Biochemist: The target is a response regulator from Gammaproteobacteria, possibly just one domain of it: MATLLLADDDAIVRYALALLLRSNGYHVLEAPSNDAALALVKENPDAIITDVNMPGMTALEILEELKKTNPDIGIIALSGGAMHQRPGLAESFAETGAANRVLQKPIRNEVLLQEVEAVLSGD

Our starting binder is a nanobody, numbered sequentially along its chain: QVQLVESGGGSVQAGGSLRLSCAASGNILDFRRLGWFRQGPGKEREGVASINPETGRTYYTDSVKGRFTISQDNAKNTIYLQMNSLKPEDTAMYFCAGATGRVGIKILPDKFDYWGRGTQVTVSS

The predicted pose of the binder on its target:
Amino acid sequence: MATLLLADDDAIVRYALALLLRSNGYHVLEAPSNDAALALVKENPDAIITDVNMPGMTALEILEELKKTNPDIGIIALSGGAMHQRPGLAESFAETGAANRVLQKPIRNEVLLQEVEAVLSGD
Amino acid sequence: QVQLVESGGGSVQAGGSLRLSCAASGNILDFRRLGWFRQGPGKEREGVASINPETGRTYYTDSVKGRFTISQDNAKNTIYLQMNSLKPEDTAMYFCAGATGRVGIKILPDKFDYWGRGTQVTVSS
Repeated sequence: MATLLLADDDAIVRYALALLLRSNGYHVLEAPSNDAALALVKENPDAIITDVNMPGMTALEILEELKKTNPDIGIIALSGGAMHQRPGLAESFAETGAANRVLQKPIRNEVLLQEVEAVLSGD
Repeated sequence: QVQLVESGGGSVQAGGSLRLSCAASGNILDFRRLGWFRQGPGKEREGVASINPETGRTYYTDSVKGRFTISQDNAKNTIYLQMNSLKPEDTAMYFCAGATGRVGIKILPDKFDYWGRGTQVTVSS
């Protein structure tokens, strides 16, 4: 059973995504902040799904720490809603290799599940 | 070109133990993942266990968890598979394999570029 770290400060989005993932056989660690996500890195998640627009430490710093601990971790970056989205930030993470996959909210259930399977397979 | 050479295969009775070795002709720290695959009669090759030699993190298929242990000896450029509580269904040709690219938690053969010739393990009832 794979363990996923889900980092998103939007409690409604985080609840919906966690329910979807748990219903599909994943163990989900929820983080409402970047600090909470960093504390959960030591649980050695197999993948992280992270909103790149959360306040606090930058998403890049978090991803760098994760890669030091687990260089093979699957990384899915979520682009926030249109009102709060920084243009190109999540796409920049994919282009530089900071993230393996990039998804824009709102996320279709089947697309998220496909992307999780892909990063867990080493894509 | 790095070579991977397996040894330690043989025949045992069910419940027995074997230890497989895979010696690399080069530095195992040059691999992102080293691991063991097996192919039973009439079956597809499947991942068994793998290790990231830089971090020591291990990965196992569910059917061997708690029974098999992968380990490494960096000074000898060797990985091992300790196989305990062997069952007849563990009978297979066992292959050592190496990957220089990213491998996920699913130990998939298409992610591995370096392969040994294999060593036979036979478990009789």

Where does it sit?

Structural biologist: On the target's loops around Asp46 and Asp72, and on the end of its last helix and the tail beyond, Glu117 to Asp123. Every structure and outcome here is computed, so likely but unverified by measurement.

Biochemist: Would the binder swap Lys106Arg tighten or loosen the grip?

Structural biologist: Tighten it, by prediction, so it becomes the running best. This CDR3 position keeps its salt bridge to target Glu117 and backbone hydrogen bond to Leu120. Arginine's broader tip probably helps, since the residue now also rests against Leu120 and Ser121.

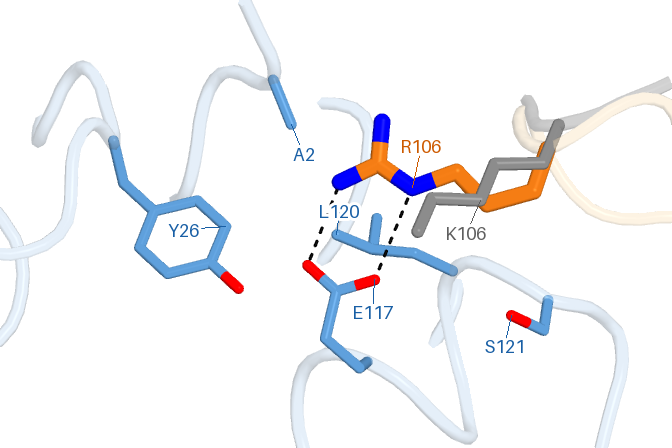
Lys106Arg near target Glu117, Leu120 and Ser121, with the old side chain gray, the new orange and target residues blue. Here and below, any dashes link polar atoms that lie close in one sampled model; the text goes by what most predictions agree on, which may be fewer bonds.

Biochemist: I'm worried Thr55Met+Val103Thr might wreck binding. Should I be?

Structural biologist: No, predicted binding hardly moves. In CDR2, Thr55 lies against target Pro71, whereas methionine only grazes Thr69. In CDR3, either residue at 103 merely brushes the target. The running best stands.

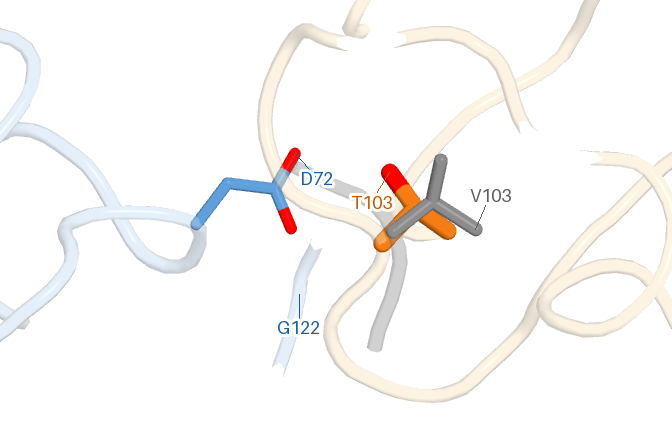
Val103Thr beside target Asp72 and Gly122.

Biochemist: Does Val103Thr alone make a better binder?

Structural biologist: No, it's predicted to be no different, and isn't kept. The new hydroxyl finds no partner near the target's tail. As in the previous mutant, binder Tyr59 moves its hydrogen bond from target Asp72 to Asp46.

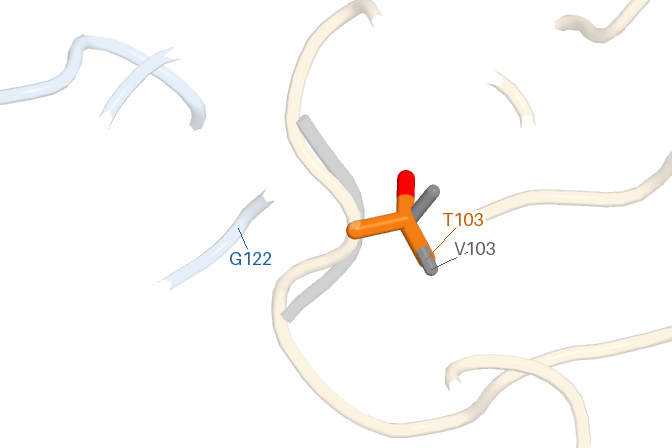
Val103Thr beside target Gly122.

Biochemist: How does binding shift, if at all, with Tyr59Ser?

Structural biologist: It doesn't shift appreciably in the model, so tyrosine stays. Serine loses this CDR2 position's hydrogen bond to target Asp72, suggesting that bond contributes little here.

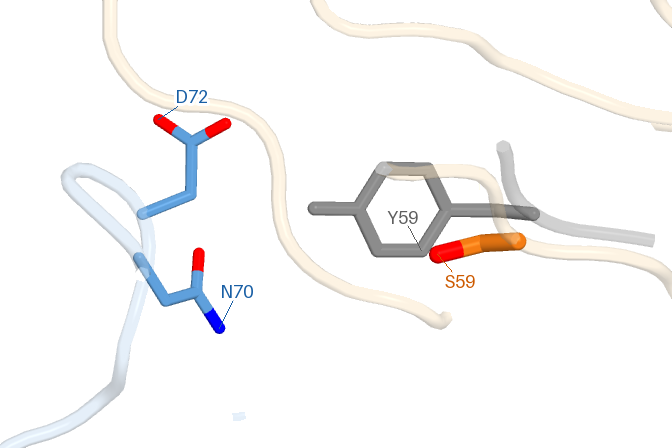
Tyr59Ser near target Asn70 and Asp72.

Biochemist: Classify the effect of Tyr59Asp+Arg106His on binding: increased, decreased or unchanged?

Structural biologist: Essentially unchanged, as computed, and neither is kept. Asp59 puts negative charge near target Asp46. His106 trades the salt bridge to target Glu117 for a hydrogen bond and loses the backbone bond to Leu120, though it still leans on Leu120 and Ser121. The contacts don't explain why this costs so little.

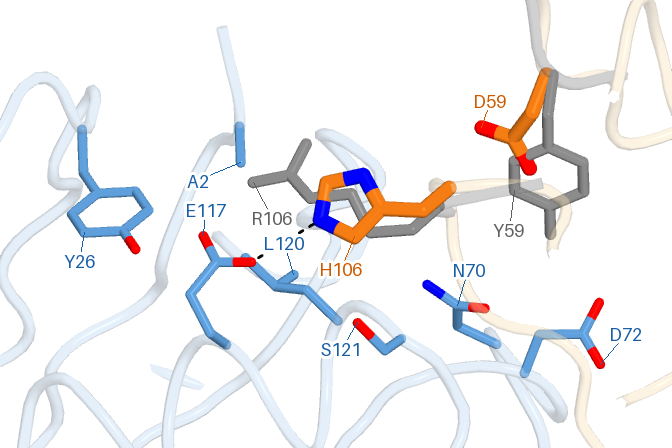
Tyr59Asp+Arg106His with target Asp72, Glu117, Leu120 and Ser121.

Biochemist: Would Arg33Lys+Tyr59Ala tighten or loosen the grip?

Structural biologist: Loosen it, the model says. Lys33 in CDR1 keeps the salt bridge to target Asp72, but Ala59 and binder Asn52 lose their hydrogen bonds to it. Since serine at 59 is tolerated, I suspect the lysine or the combination.

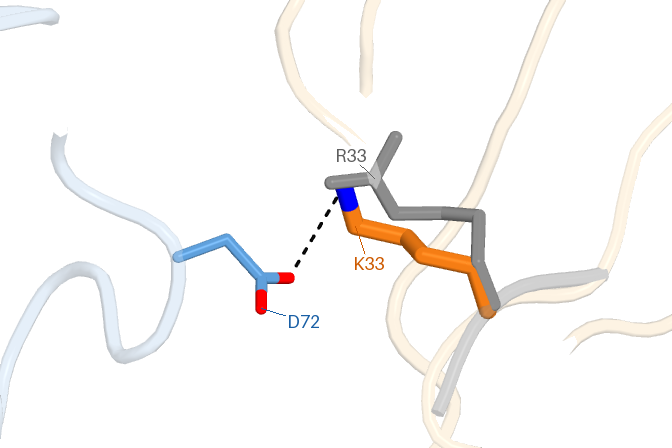
Arg33Lys beside target Asp72.

Biochemist: Should I worry that Ile105His wrecks binding?

Structural biologist: Yes, binding is predicted to worsen. Ile105 in CDR3 nestles against target Ala2, Asp46 and Leu120. Histidine keeps those contacts and even adds a hydrogen bond to Asp46, so this partly greasy patch probably prefers a nonpolar side chain.

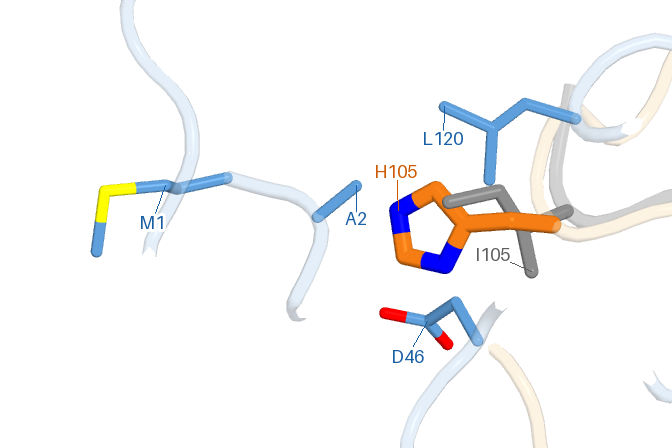
Ile105His among target Met1, Ala2, Asp46 and Leu120.

Biochemist: Does Arg57Ile+Arg106His make a better binder?

Structural biologist: No, a worse one, by prediction. Arg57 in CDR2 hydrogen-bonds to target Asn70 and the Asn44 backbone, and pairs with Asp46. Isoleucine only skims Asn70. His106 again gives up its salt bridge, but was tolerated earlier, so I lean toward the lost polar contacts at 57.

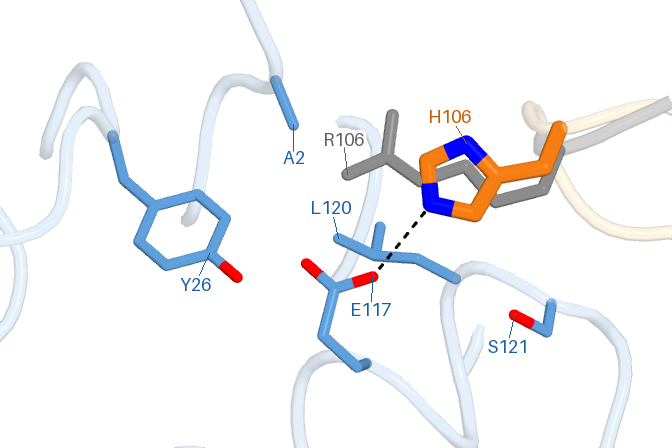
Arg106His near target Glu117, Leu120 and Ser121.

Biochemist: How does binding shift with Arg32Val+Val103Thr?

Structural biologist: It shifts upward in the model, making this the running best. CDR1's Arg32 forms a salt bridge with target Asp72 and a hydrogen bond to Pro71's backbone; valine instead fits against both residues. Thr103 now hydrogen-bonds to target Asp72 and the Gly122 backbone, while binder Tyr59 switches to target Asp46. Val103Thr alone is neutral, so the smaller residue at 32 may let threonine settle in.

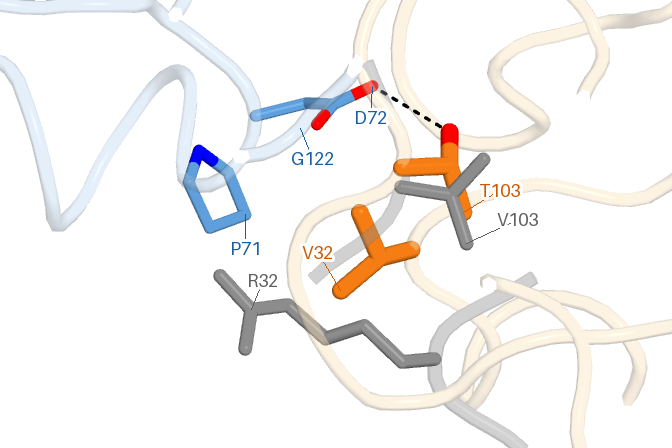
Arg32Val+Val103Thr with target Pro71, Asp72 and Gly122.

Biochemist: How would you classify Tyr59Gln+Arg106Lys?

Structural biologist: Predicted binding is sharply decreased, and the model can't place the binder reliably. The swaps remove tyrosine's ring from target Asp46 and undo the earlier arginine gain, but I can't apportion the damage.

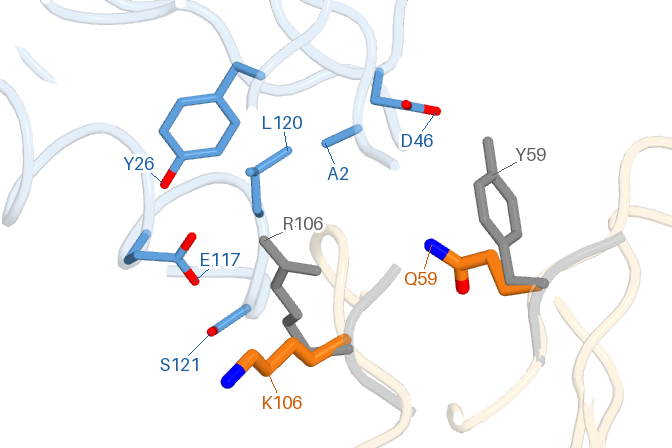
Tyr59Gln+Arg106Lys overlaid on the earlier design's pose, near target Asp46, Glu117 and Leu120.

Biochemist: Would Arg57Asp+Tyr59Leu tighten or loosen the grip?

Structural biologist: Loosen it greatly, by prediction, with no dependable docking. Both original residues engage target Asp46. Aspartate could repel it, and leucine can't hydrogen-bond to it, so either may contribute.

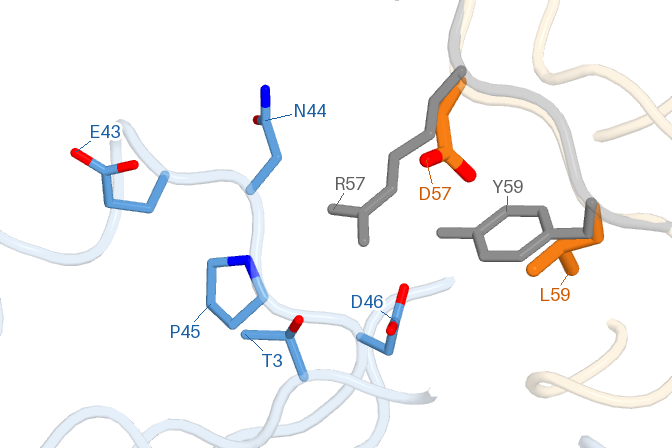
Arg57Asp+Tyr59Leu overlaid on the earlier design's pose, near target Glu43, Asn44 and Asp46.

Biochemist: I'm worried about Glu54Ala+Arg57Asn. Should I be?

Structural biologist: No, it should enhance predicted binding, and it becomes the running best. Asn57 gives up the salt bridge to target Asp46 but keeps the bond to Asn44's backbone. Glu54 has no lasting contact, while alanine lightly meets target Thr69 and Pro71. Binder Asn52 gains a hydrogen bond to target Asn70, and binder Thr55 settles against target Asn44 and Asn70. Shorter side chains may let CDR2 sit closer, though neither swap earns the credit alone.

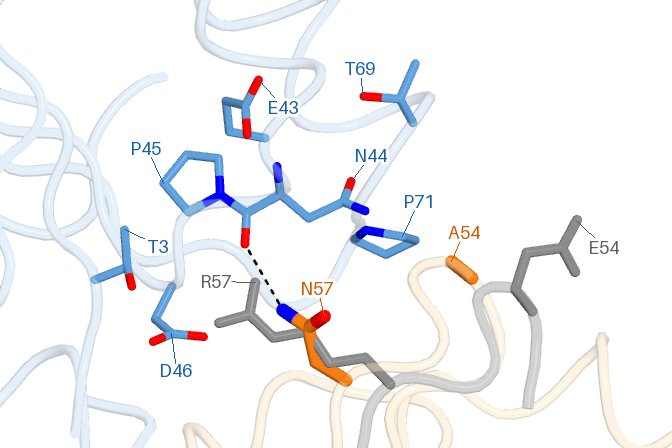
Glu54Ala+Arg57Asn with target Asn44, Asp46, Thr69 and Pro71.

Biochemist: Does Lys111Ser make a better binder?

Structural biologist: No, a much worse one in the model. Lys111 in CDR3 lies along target Gly122 and pairs with Asp123. Serine only brushes Ser121, and binder Arg102 loses its salt bridge to target Asp72. Lysine's reach and charge probably secure the acidic tail.

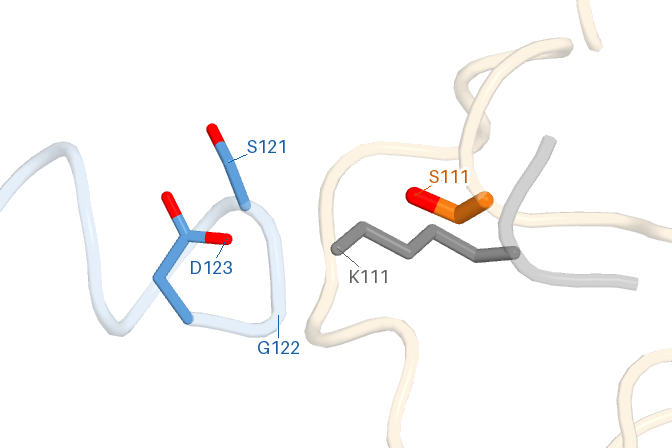
Lys111Ser near target Ser121, Gly122 and Asp123.

Biochemist: How does binding shift with Arg102Lys+Thr103Ile?

Structural biologist: Steeply downward, as computed, with no trustworthy placement. Arg102 in CDR3 hydrogen-bonds to the backbone at target Asp72, Ile73, Val119 and Asp123, a network lysine could hardly match. Isoleucine also removes Thr103's hydroxyl, so either swap could be responsible.

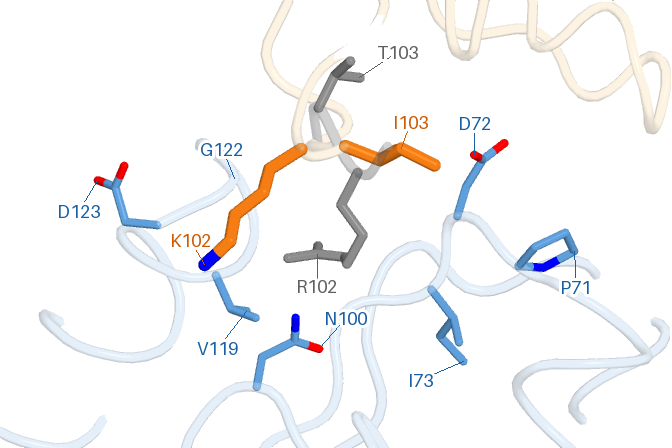
Arg102Lys+Thr103Ile with target Asp72, Ile73, Val119, Gly122 and Asp123.

Biochemist: Classify Val32Glu+Arg33Thr: increased, decreased or unchanged?

Structural biologist: Greatly decreased, by prediction, and the binding position becomes uncertain. Glutamate brings negative charge to where valine meets target Pro71 and Asp72, while threonine can't replace Arg33's salt bridge. Together they plausibly turn attraction to Asp72 into repulsion.

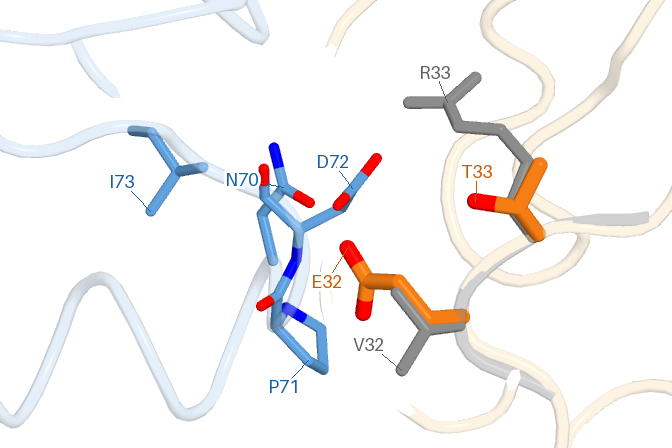
Val32Glu+Arg33Thr overlaid on the earlier design's pose, near target Pro71 and Asp72.

Biochemist: Would Thr103Ile alone tighten or loosen the grip?

Structural biologist: Loosen it substantially, the model says. The backbone bond to target Gly122 survives, but hydrogen bonding to Asp72 vanishes and CDR2 loses contacts too. Valine and threonine were interchangeable earlier, so the hydroxyl may matter only in this later arrangement, or isoleucine may be too bulky. This swap could account for the loss seen with Arg102Lys+Thr103Ile.

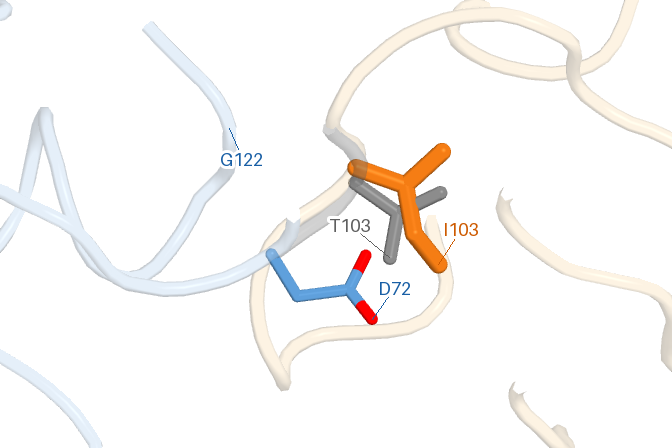
Thr103Ile beside target Asp72 and Gly122.

Biochemist: Should I worry about Tyr59Phe+Ile105Asn?

Structural biologist: Yes, binding is predicted to worsen badly. Phenylalanine lacks the hydroxyl that bonds to target Asp46. Asn105 keeps its backbone bond to target Leu120 but loses the snug fit against Ala2, Asp46 and Leu120. That echoes the histidine result, though both swaps may contribute.

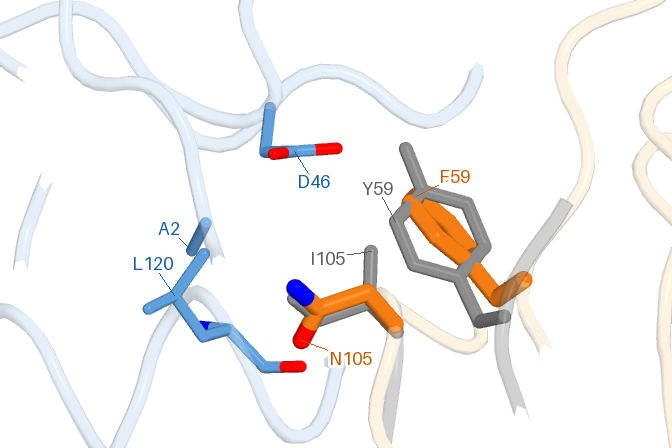
Tyr59Phe+Ile105Asn near target Ala2, Asp46 and Leu120.

Biochemist: Does Gly104Pro make a better binder?

Structural biologist: No, a far worse one by prediction, with no convincing docked structure. Gly104's backbone hydrogen-bonds to target Asp72. Proline has no amide hydrogen to donate and restricts the backbone, which probably disrupts CDR3.

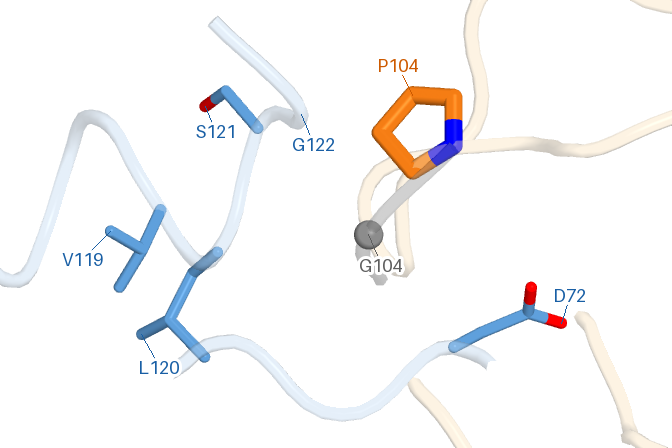
Gly104Pro near target Asp72 and Val119 through Gly122.

Biochemist: Which design comes out best overall?

Structural biologist: The one carrying Arg32Val+Glu54Ala+Arg57Asn+Val103Thr+Lys106Arg, predicted to bind far better than the start, with a confidently modelled interface: QVQLVESGGGSVQAGGSLRLSCAASGNILDFVRLGWFRQGPGKEREGVASINPATGNTYYTDSVKGRFTISQDNAKNTIYLQMNSLKPEDTAMYFCAGATGRTGIRILPDKFDYWGRGTQVTVSS

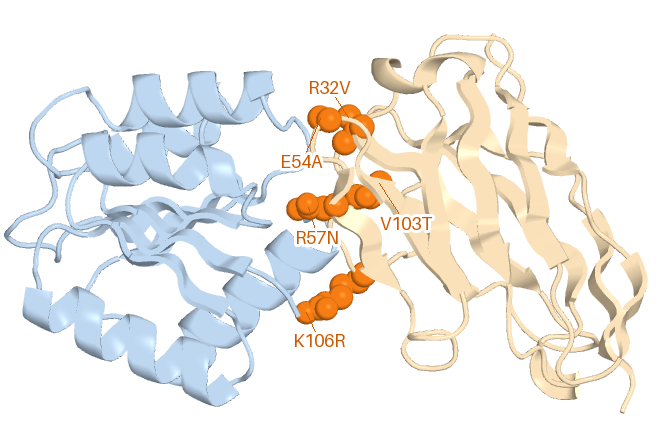
The whole final complex, target pale blue and binder pale orange, with side chains that differ from the start as orange spheres.

Biochemist: So what does this target want from a binder?

Structural biologist: The predictions favor surrounding target Asp72 with the binder's Arg33, Arg102, Thr103 and Gly104 backbone, with compact, nonpolar Val32 against target Pro71. Along the target's helix end and tail, they favor nonpolar Ile105 against Leu120, Arg106 at Glu117 and a long, positive Lys111 at Asp123. In CDR2, they favor small Ala54 together with polar Asn57, which reaches the target's Asn44 backbone, and Tyr59 once it engages target Asp46.

They argue against polar residues at binder position 105, proline at 104, isoleucine at 103 and serine at 111. Acidic residues at 32 or 57 also look risky, though that evidence comes from paired swaps. Nor is every salt bridge worth keeping: both improving pairs give one up and gain contacts nearby.